# A nanobody on the helices of glutaredoxin 2

Let's start with the surface. The target is glutaredoxin 2, a bacterial protein from a family of small thiol-disulfide enzymes, and our binder, a nanobody, covers a patch built mostly from its helices, with a few loop residues at the edge. The patch is rich in lysines, with a tyrosine, an isoleucine and an alanine forming a greasier stretch among them. Every structure and every outcome here is a computed judgement of interface quality, and nothing has been tested at the bench.

Target sequence: MTLFTKPGCEKCHYITDKFDLPALGIREDILAPDNPEALAHLAWHELVDVAERELPILVLDDMSHISGAIKIKSYLSKQAVGA

Starting nanobody: QVQLQESGGGLVQAGGSLRLSCAASGSVEGINEYDWDRQAPGKQRELVATIDKDDLPLYADSVKGRFTISRDNAKNTVYLQMNSLKPEDTAVYYCNAEELLPNGRYVKYWGQGTQVTVSS

Modelled complex:
């Protein structure tokens, strides 16, 4: 799974601070000008327009996505309790 | 141990306002965030709003611009100001708190809920 974030995004920091992404098998791709690989990855998923409107974005293993911190929090909280 | 007590629910006409309160007591120093959830009859519980330890608010799209979450740290109380209420907002509203324990684990506490009914 991949979490798209950007620098200075408070809602993105909420997710990265609350959840242990490596433990959940989630890679963070930071959308910054000096990180063209993350920008290319976002474009490959066809999520550029979504990211212009809302961050963070979580891409699931089935290539579906969840946008917005509150929805991602709700999804990940169910996964973390599954231990 | 944390106890949560909701108040402020009731019957209100569409377009009206209510303010819900959630008073926290007990070992509140470890609370990392507060949430408001709601559940209408026959529907799944949905997360409405969150406020974390740094006062960052998050809102569901269905309530953005109408609801405001806030807290008063001196009173250990969280508020949900609900404006421009619609019949679709009719539900039992639950306060819940997440505590970060000294061992790094999280524990969640729930209130009993308060009924909000919005008539047309």
């Amino acid at each position: 799974m991949t979490l798209f974030t950007k620098p200075g995004c408070e809602k993105c920091h909420y997710i990265t601070d609350k959840f242990d992404l490596p433990a959940l098998g989630i890679r963070e791709d930071i959308l910054a000008p000096d990180n063209p690989e993350a920008l290319a990855h976002l474009a490959w998923h066809e999520l550029v327009d979504v990211a212009e409107r809302e961050l963070p974005i979580l891409v699931l293993d089935d290539m579906s996505h969840i946008s917005g911190a509150i929805k991602i929090k709700s999804y990940l909280s169910k996964q973390a309790v599954g231990a | 141990q944390v106890q949560l007590q909701e108040s402020g629910g009731g019957l209100v006409q569409a377009g009206g306002s209510l303010r819900l309160s959630c008073a926290a007591s007990g070992s509140v120093e470890g609370i990392n965030e507060y949430d408001w959830d709601r559940q209408a009859p026959g529907k799944q519980r949905e997360l409405v709003a969150t406020i974390d330890k740094d006062d960052l608010p998050l809102y569901a799209d269905s309530v953005k611009g109408r609801f405001t979450i806030s807290r008063d740290n001196a009173k250990n109380t969280v508020y949900l100001q609900m404006n421009s209420l619609k019949p679709e907002d009719t539900a039992v509203y639950y306060c819940n708190a997440e505590e970060l324990l000294p061992n790094g684990r999280y524990v969640k506490y729930w209130g009993q809920g308060t009924q909000v009914t919005v008539s047309s």

Numbering simply runs along each chain, so it won't match standard antibody schemes. In the starting model, the binder's Glu33 in CDR1 bridged target Lys18 and Lys73 and hydrogen-bonded to target Tyr14. Leu56 and Leu58 in CDR2 covered Tyr14 and its neighbors, with Leu58 reaching Ala69 and Ile70. Each design below is compared with the best so far, which I'll call the parent.

## Serine at 104, isoleucine at 107

Both swaps sat in CDR3: serine in place of Gly104 and isoleucine in place of Val107. After these swaps, the binder is predicted to bind as before, so the parent stayed. Neither position had a steady contact with the target, before or after, which fits the flat result.

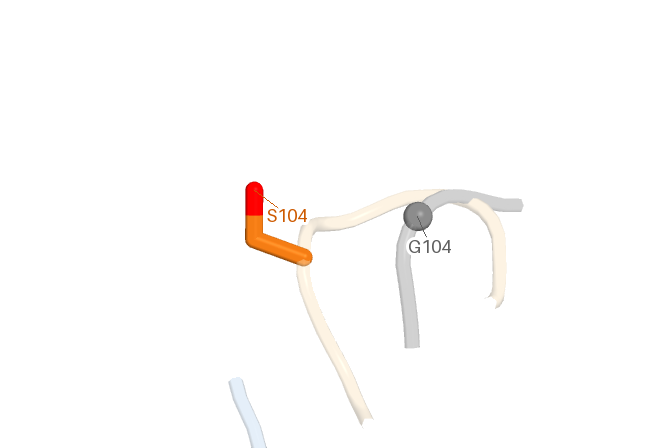
Close-up of serine in place of Gly104, old side chain gray and new one orange; target residues would be blue, but none is close enough to be drawn. Each close-up shows one of several predicted models, with close polar atoms joined by dashes; some don't hold up in repeat predictions, and the text doesn't count them.

## Isoleucine at 30, threonine at 52, serine at 104

This design put isoleucine in place of Gly30 in CDR1, threonine in place of Asp52 in CDR2, and serine in place of Gly104 again. According to the structural model, the trio increases predicted binding to the target by a wide margin, and it became the parent. Thr52 still packed against target Tyr14, as Asp52 had. Elsewhere, Leu56 picked up target Lys11, and binder Lys108 no longer crowded target Lys73, which may have eased a repulsion between like charges. Serine at 104 had changed little in the previous design, so Ile30 and Thr52 look the likelier contributors, but nothing separates them.

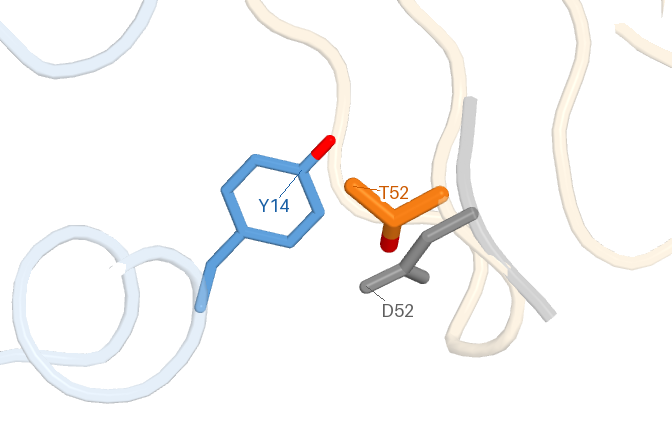
Close-up of threonine in place of Asp52, with target Tyr14.

## Lysine at 103, isoleucine at 107

Back in CDR3, lysine took the place of Asn103 and isoleucine that of Val107. Here's the takeaway for this pair: predicted binding holds steady, and the parent stayed. The new lysine found no steady partner on the target, and neither did the isoleucine.

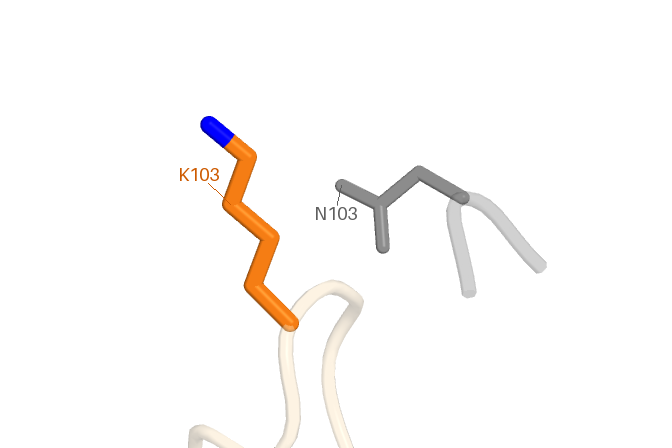
Close-up of lysine in place of Asn103, the old binder laid onto the new pose; no target residue is close enough to be drawn.

## Glutamate at 56, arginine at 58

Now to the CDR2 leucines: glutamate in place of Leu56 and arginine in place of Leu58. After these swaps, the binder is predicted to bind far more loosely, and the parent stayed. Leu56 had rested on target Glu10 and Lys11, and Leu58 on Lys11, Tyr14, Ala69 and Ile70. The model could no longer place the binder with confidence. Charged side chains are probably a poor replacement for leucines on so greasy a contact.

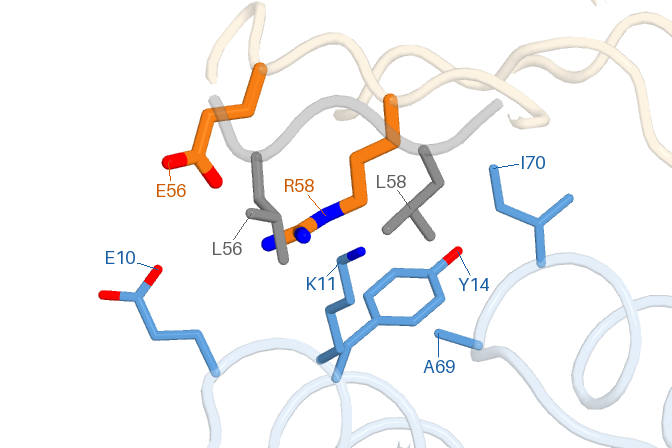
Close-up of glutamate in place of Leu56 and arginine in place of Leu58, with target Glu10, Lys11, Tyr14, Ala69 and Ile70.

## Isoleucine at 50, glutamate at 58, phenylalanine at 59

Three CDR2 swaps came together: isoleucine in place of Thr50, glutamate in place of Leu58, and phenylalanine in place of Tyr59. According to the structural model, they sharply decrease predicted binding to the target, so the parent stayed. Thr50 had hydrogen-bonded to target Lys73, which isoleucine's side chain cannot do, and Glu58 put a charge where a leucine had packed. Tyr59 had only grazed Ile70. The modelled binding mode dissolved, and we can't divide the blame.

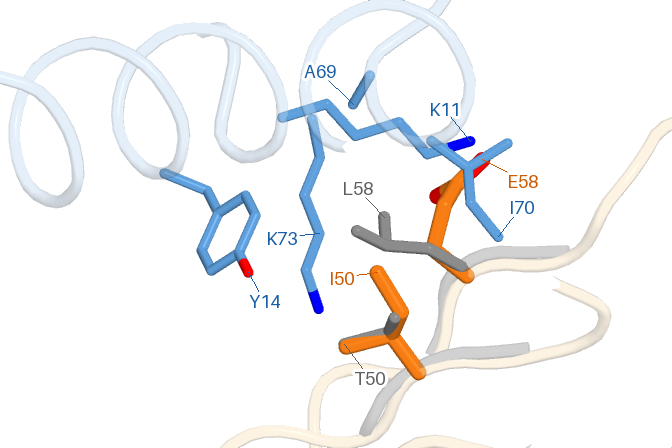
Close-up of isoleucine in place of Thr50 and glutamate in place of Leu58, laid onto the parent's pose, with target Lys11, Tyr14, Ala69, Ile70 and Lys73.

## Aspartate at 33, glutamate at 56, tryptophan at 59

Here aspartate replaced Glu33 in CDR1, while glutamate replaced Leu56 and tryptophan replaced Tyr59 in CDR2. Here's the takeaway for the three: predicted binding deteriorates badly, and the parent stayed. Glu33 had bridged target Lys18 and Lys73 and also touched Tyr14. Aspartate keeps the charge but is shorter, so it may not span the same partners. Glu56 was in the mix too, so this is no clean test of length.

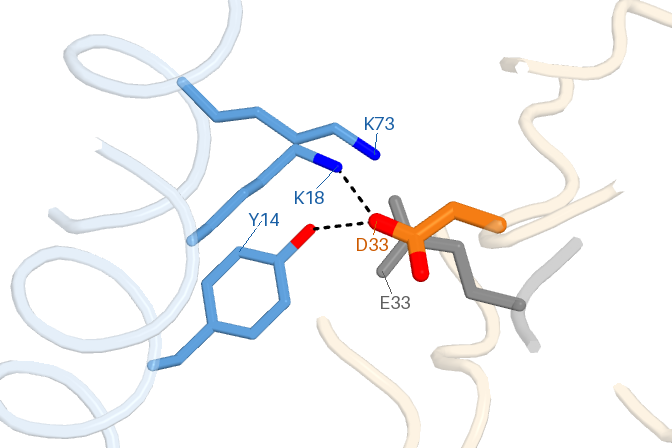
Close-up of aspartate in place of Glu33, with target Tyr14, Lys18 and Lys73.

## Leucine at 33, arginine at 59

This time leucine went in place of Glu33 and arginine in place of Tyr59. After these swaps, the binder is predicted to bind much more loosely, and the parent stayed. Leucine has no charge to offer target Lys18 and Lys73, a plausible reason for the lost pose. Arginine at 59 could have contributed, although Tyr59 had made only a light contact with Ile70.

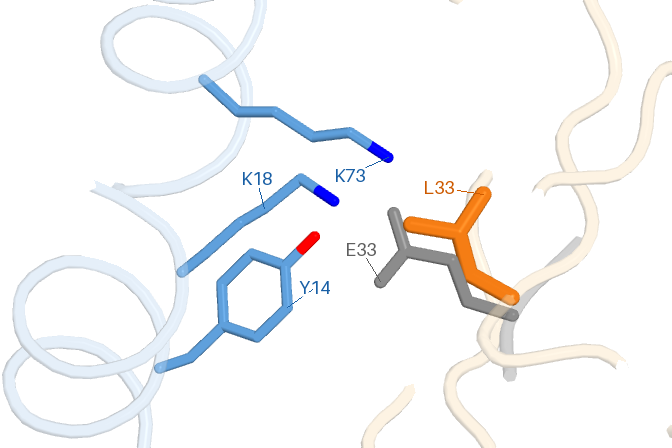
Close-up of leucine in place of Glu33, laid onto the parent's pose, with target Tyr14, Lys18 and Lys73.

## Serine at 56, glutamine at 59

Two CDR2 swaps here: serine in place of Leu56 and glutamine in place of Tyr59. According to the structural model, they strongly decrease predicted binding to the target, and the parent stayed. Serine is small and polar, so it likely gives up much of the cover Leu56 gave target Glu10 and Lys11. Again no confident arrangement survived, and the two swaps can't be told apart.

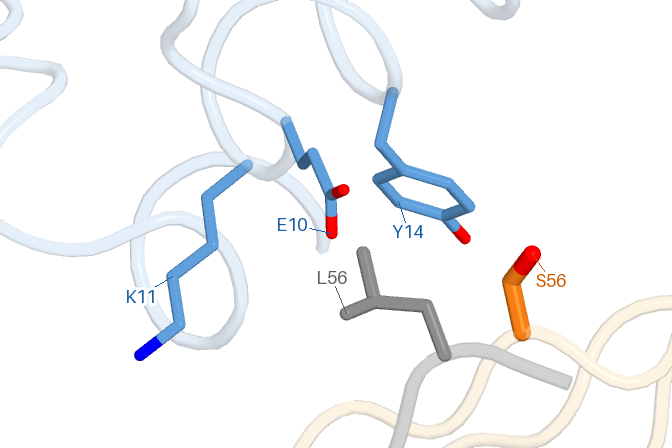
Close-up of serine in place of Leu56, with target Glu10, Lys11 and Tyr14.

## Arginine at 53, methionine at 106

Arginine stood in place of Lys53 in CDR2, and methionine in place of Tyr106 in CDR3. Here's the takeaway for this pair: predicted binding holds steady, and the parent stayed. In this parent neither side chain held on to the target, and their replacements didn't either.

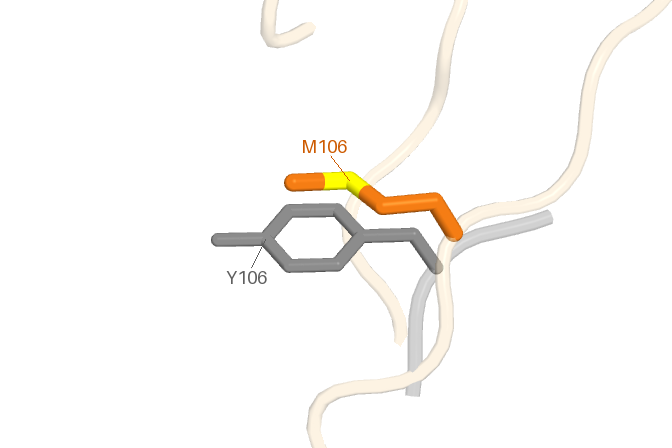
Close-up of methionine in place of Tyr106; no target residue is close enough to be drawn.

## Tyrosine at 33, leucine at 50, alanine at 58

Tyrosine replaced Glu33, leucine replaced Thr50, and alanine replaced Leu58. After these swaps, the binder is predicted to bind far more loosely, and the parent stayed. Together they put at risk the bridges to target Lys18 and Lys73, the hydrogen bond to Lys73, and the packing over Ala69 and Ile70. Losing the negative charge at 33 is one likely cause among several.

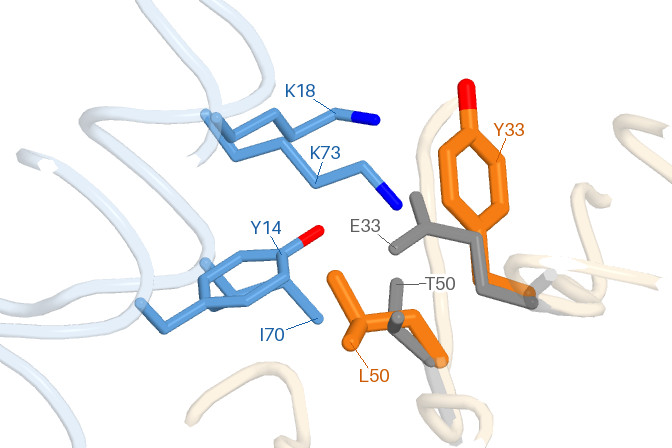
Close-up of tyrosine in place of Glu33 and leucine in place of Thr50, laid onto the parent's pose, with target Tyr14, Lys18, Ile70 and Lys73.

## Proline at 35, serine at 50, isoleucine at 56, valine at 58

Proline went in place of Asp35 in CDR1, with serine in place of Thr50, isoleucine in place of Leu56 and valine in place of Leu58. According to the structural model, the set sharply decreases predicted binding to the target, and the parent stayed. The CDR2 swaps were mild: serine keeps a hydroxyl, and isoleucine and valine stay greasy. Proline was the drastic one, since it can't carry Asp35's salt bridge to target Lys73. That makes it a suspect, not a proven culprit.

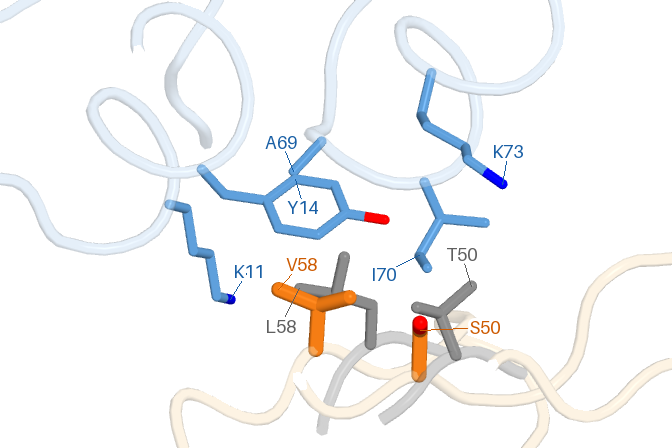
Close-up of serine in place of Thr50 and valine in place of Leu58, with target Lys11, Tyr14, Ala69, Ile70 and Lys73.

## Lysine at 33, alanine at 52, phenylalanine at 58, alanine at 59

Lysine replaced Glu33, alanine replaced Thr52, phenylalanine replaced Leu58, and alanine replaced Tyr59. Here's the takeaway for the four: predicted binding deteriorates badly, and the parent stayed. Lysine at 33 would face target Lys18 and Lys73 with the same charge, so repulsion is a reasonable guess. The other three also touched contact positions, and their shares remain unknown.

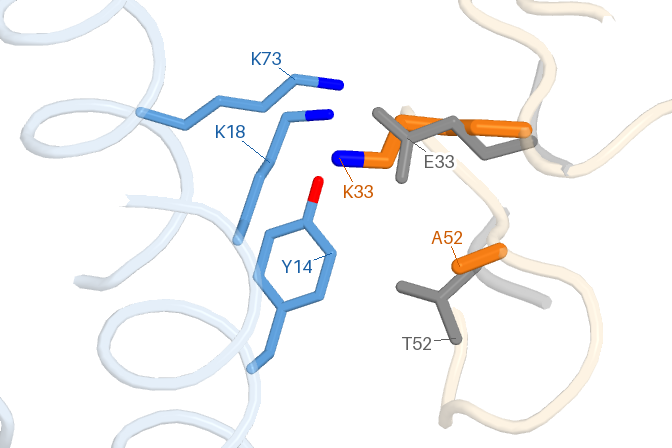
Close-up of lysine in place of Glu33 and alanine in place of Thr52, laid onto the parent's pose, with target Tyr14, Lys18 and Lys73.

## Serine at 32, leucine at 57, proline at 100, isoleucine at 107

Serine went in place of Asn32 in CDR1, leucine in place of Pro57 in CDR2, and proline in place of Leu100 and isoleucine in place of Val107 in CDR3. After these swaps, the binder is predicted to bind tighter, and this design became the parent. Of the four, only Leu57 came near the target, brushing Lys11. The clearer gains were at unchanged residues: Leu56 now packed on target Tyr14, and Ser104 touched Phe19 and hydrogen-bonded to the backbone of Asp20. A small shift of the loops could explain that, but the contacts don't say which swap mattered.

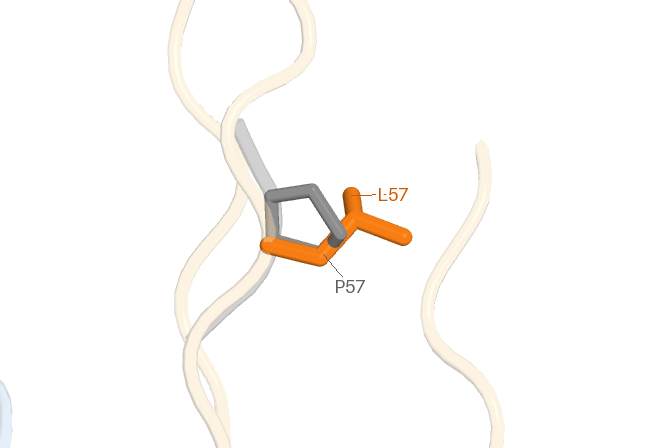
Close-up of leucine in place of Pro57; no target residue is close enough to be drawn.

## Arginine at 102, lysine at 103

In CDR3, arginine replaced Pro102 and lysine replaced Asn103. According to the structural model, the pair increases predicted binding to the target, and it became the parent. Lys103 now lay along target Asp17, Lys18, Phe19 and Asp20 and hydrogen-bonded to the backbone of Thr16. Its positive charge probably suits the two aspartates. Ser104 lost some packing on Asp20 but gained a backbone-to-backbone hydrogen bond with Lys18. Arg102 itself touched nothing steadily. Lysine at 103 had done nothing visible in an earlier parent, so its value seems to depend on its surroundings.

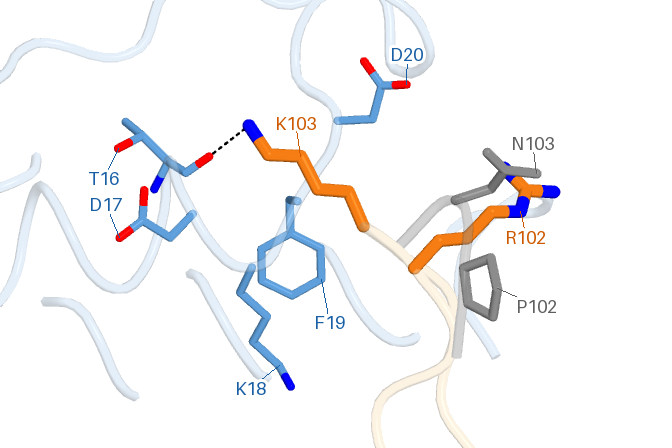
Close-up of arginine in place of Pro102 and lysine in place of Asn103, the old binder laid onto the new pose, with target Thr16, Asp17, Lys18, Phe19 and Asp20.

## Histidine at 29, glycine at 55, asparagine at 105

One swap fell in each loop: histidine in place of Glu29, glycine in place of Asp55, and asparagine in place of Arg105. Here's the takeaway for the three: predicted binding holds steady, and the parent stayed. None of these positions held a steady contact in either version.

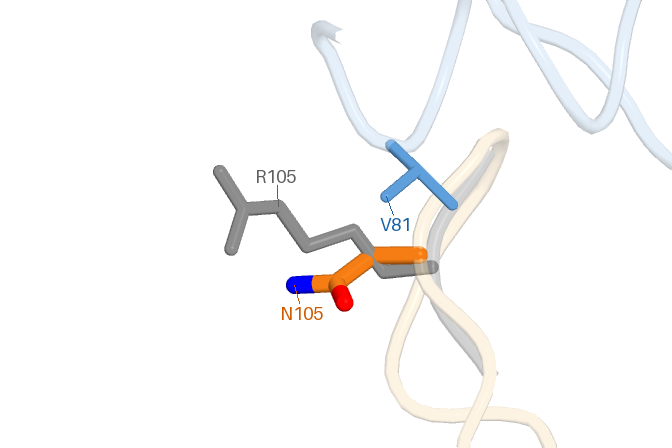
Close-up of asparagine in place of Arg105, with target Val81.

## Tyrosine at 56, leucine at 104, phenylalanine at 106

Tyrosine took the place of Leu56, leucine that of Ser104, and phenylalanine that of Tyr106. After these swaps, the binder is predicted to bind much more loosely, and the parent stayed. This one still had contacts to read. Tyr56 kept target Glu10 and Tyr14 and hydrogen-bonded to the backbone of Lys11, while Phe106 spread over Lys18, Ser77, Ala80 and Val81. But Leu104 lost both of Ser104's hydrogen bonds, and the salt bridges from binder Asp61 to Lys71 and from binder Lys64 to Glu54 disappeared. Added greasy contact may not have repaid those polar losses.

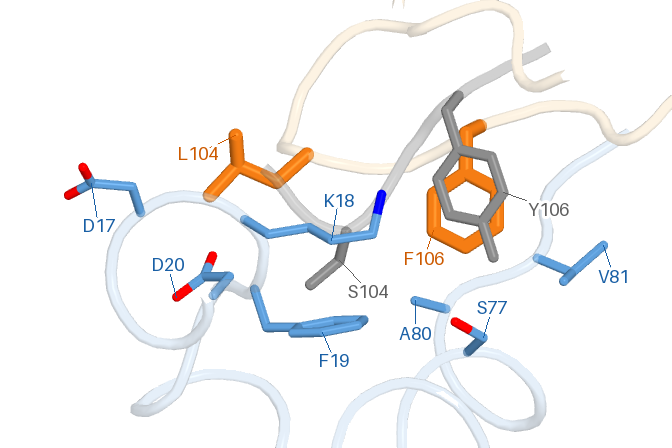
Close-up of leucine in place of Ser104 and phenylalanine in place of Tyr106, with target Asp17, Lys18, Phe19, Asp20, Ser77, Ala80 and Val81.

## Where the series ended

The best design overall was the one that brought in Arg102 and Lys103, on top of the changes carried forward before it. It is predicted to bind far better than the starting nanobody, with a confident modelled interface.

Final nanobody: QVQLQESGGGLVQAGGSLRLSCAASGSVEIISEYDWDRQAPGKQRELVATITKDDLLLYADSVKGRFTISRDNAKNTVYLQMNSLKPEDTAVYYCNAEEPLRKSRYIKYWGQGTQVTVSS

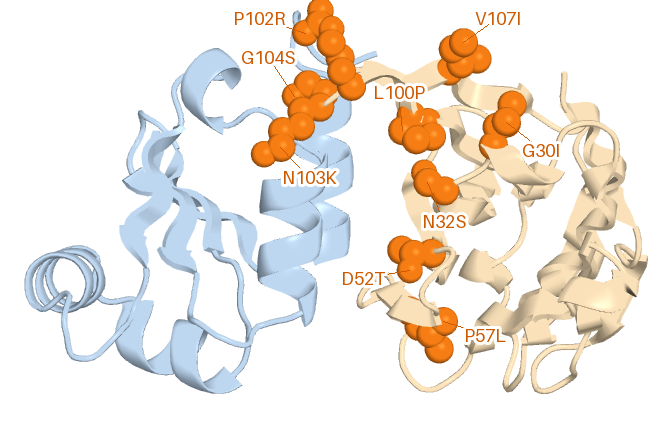
The whole final complex, target pale blue and binder pale orange, with side chains that differ from the start as orange spheres.

## What this target wants from a binder

The predictions favor a negative charge facing target Lys18 and Lys73. Glu33 fills that role, and designs with aspartate, leucine, tyrosine or lysine there all fared far worse, though always alongside other swaps. Asp35 adds a second bridge to Lys73.

They also favor leucines at 56 and 58, over Glu10, Lys11, Tyr14, Ala69 and Ile70. Charge looks like the thing to avoid there. Even the milder replacements came in losing designs, but never alone, so how strict the shape requirement is remains open. Thr50, with its hydrogen bond to Lys73, and Tyr59, with its light touch on Ile70, are also safer kept, with the same doubt.

At the CDR3 edge, the predictions favor a long, positive side chain at 103 near Asp17 and Asp20, and a small, polar serine at 104. Both seem to pay off only once the loop sits close enough. Positions without steady contacts, such as 29, 53, 55 and 105, accepted the changes tried and look like the freer places to vary.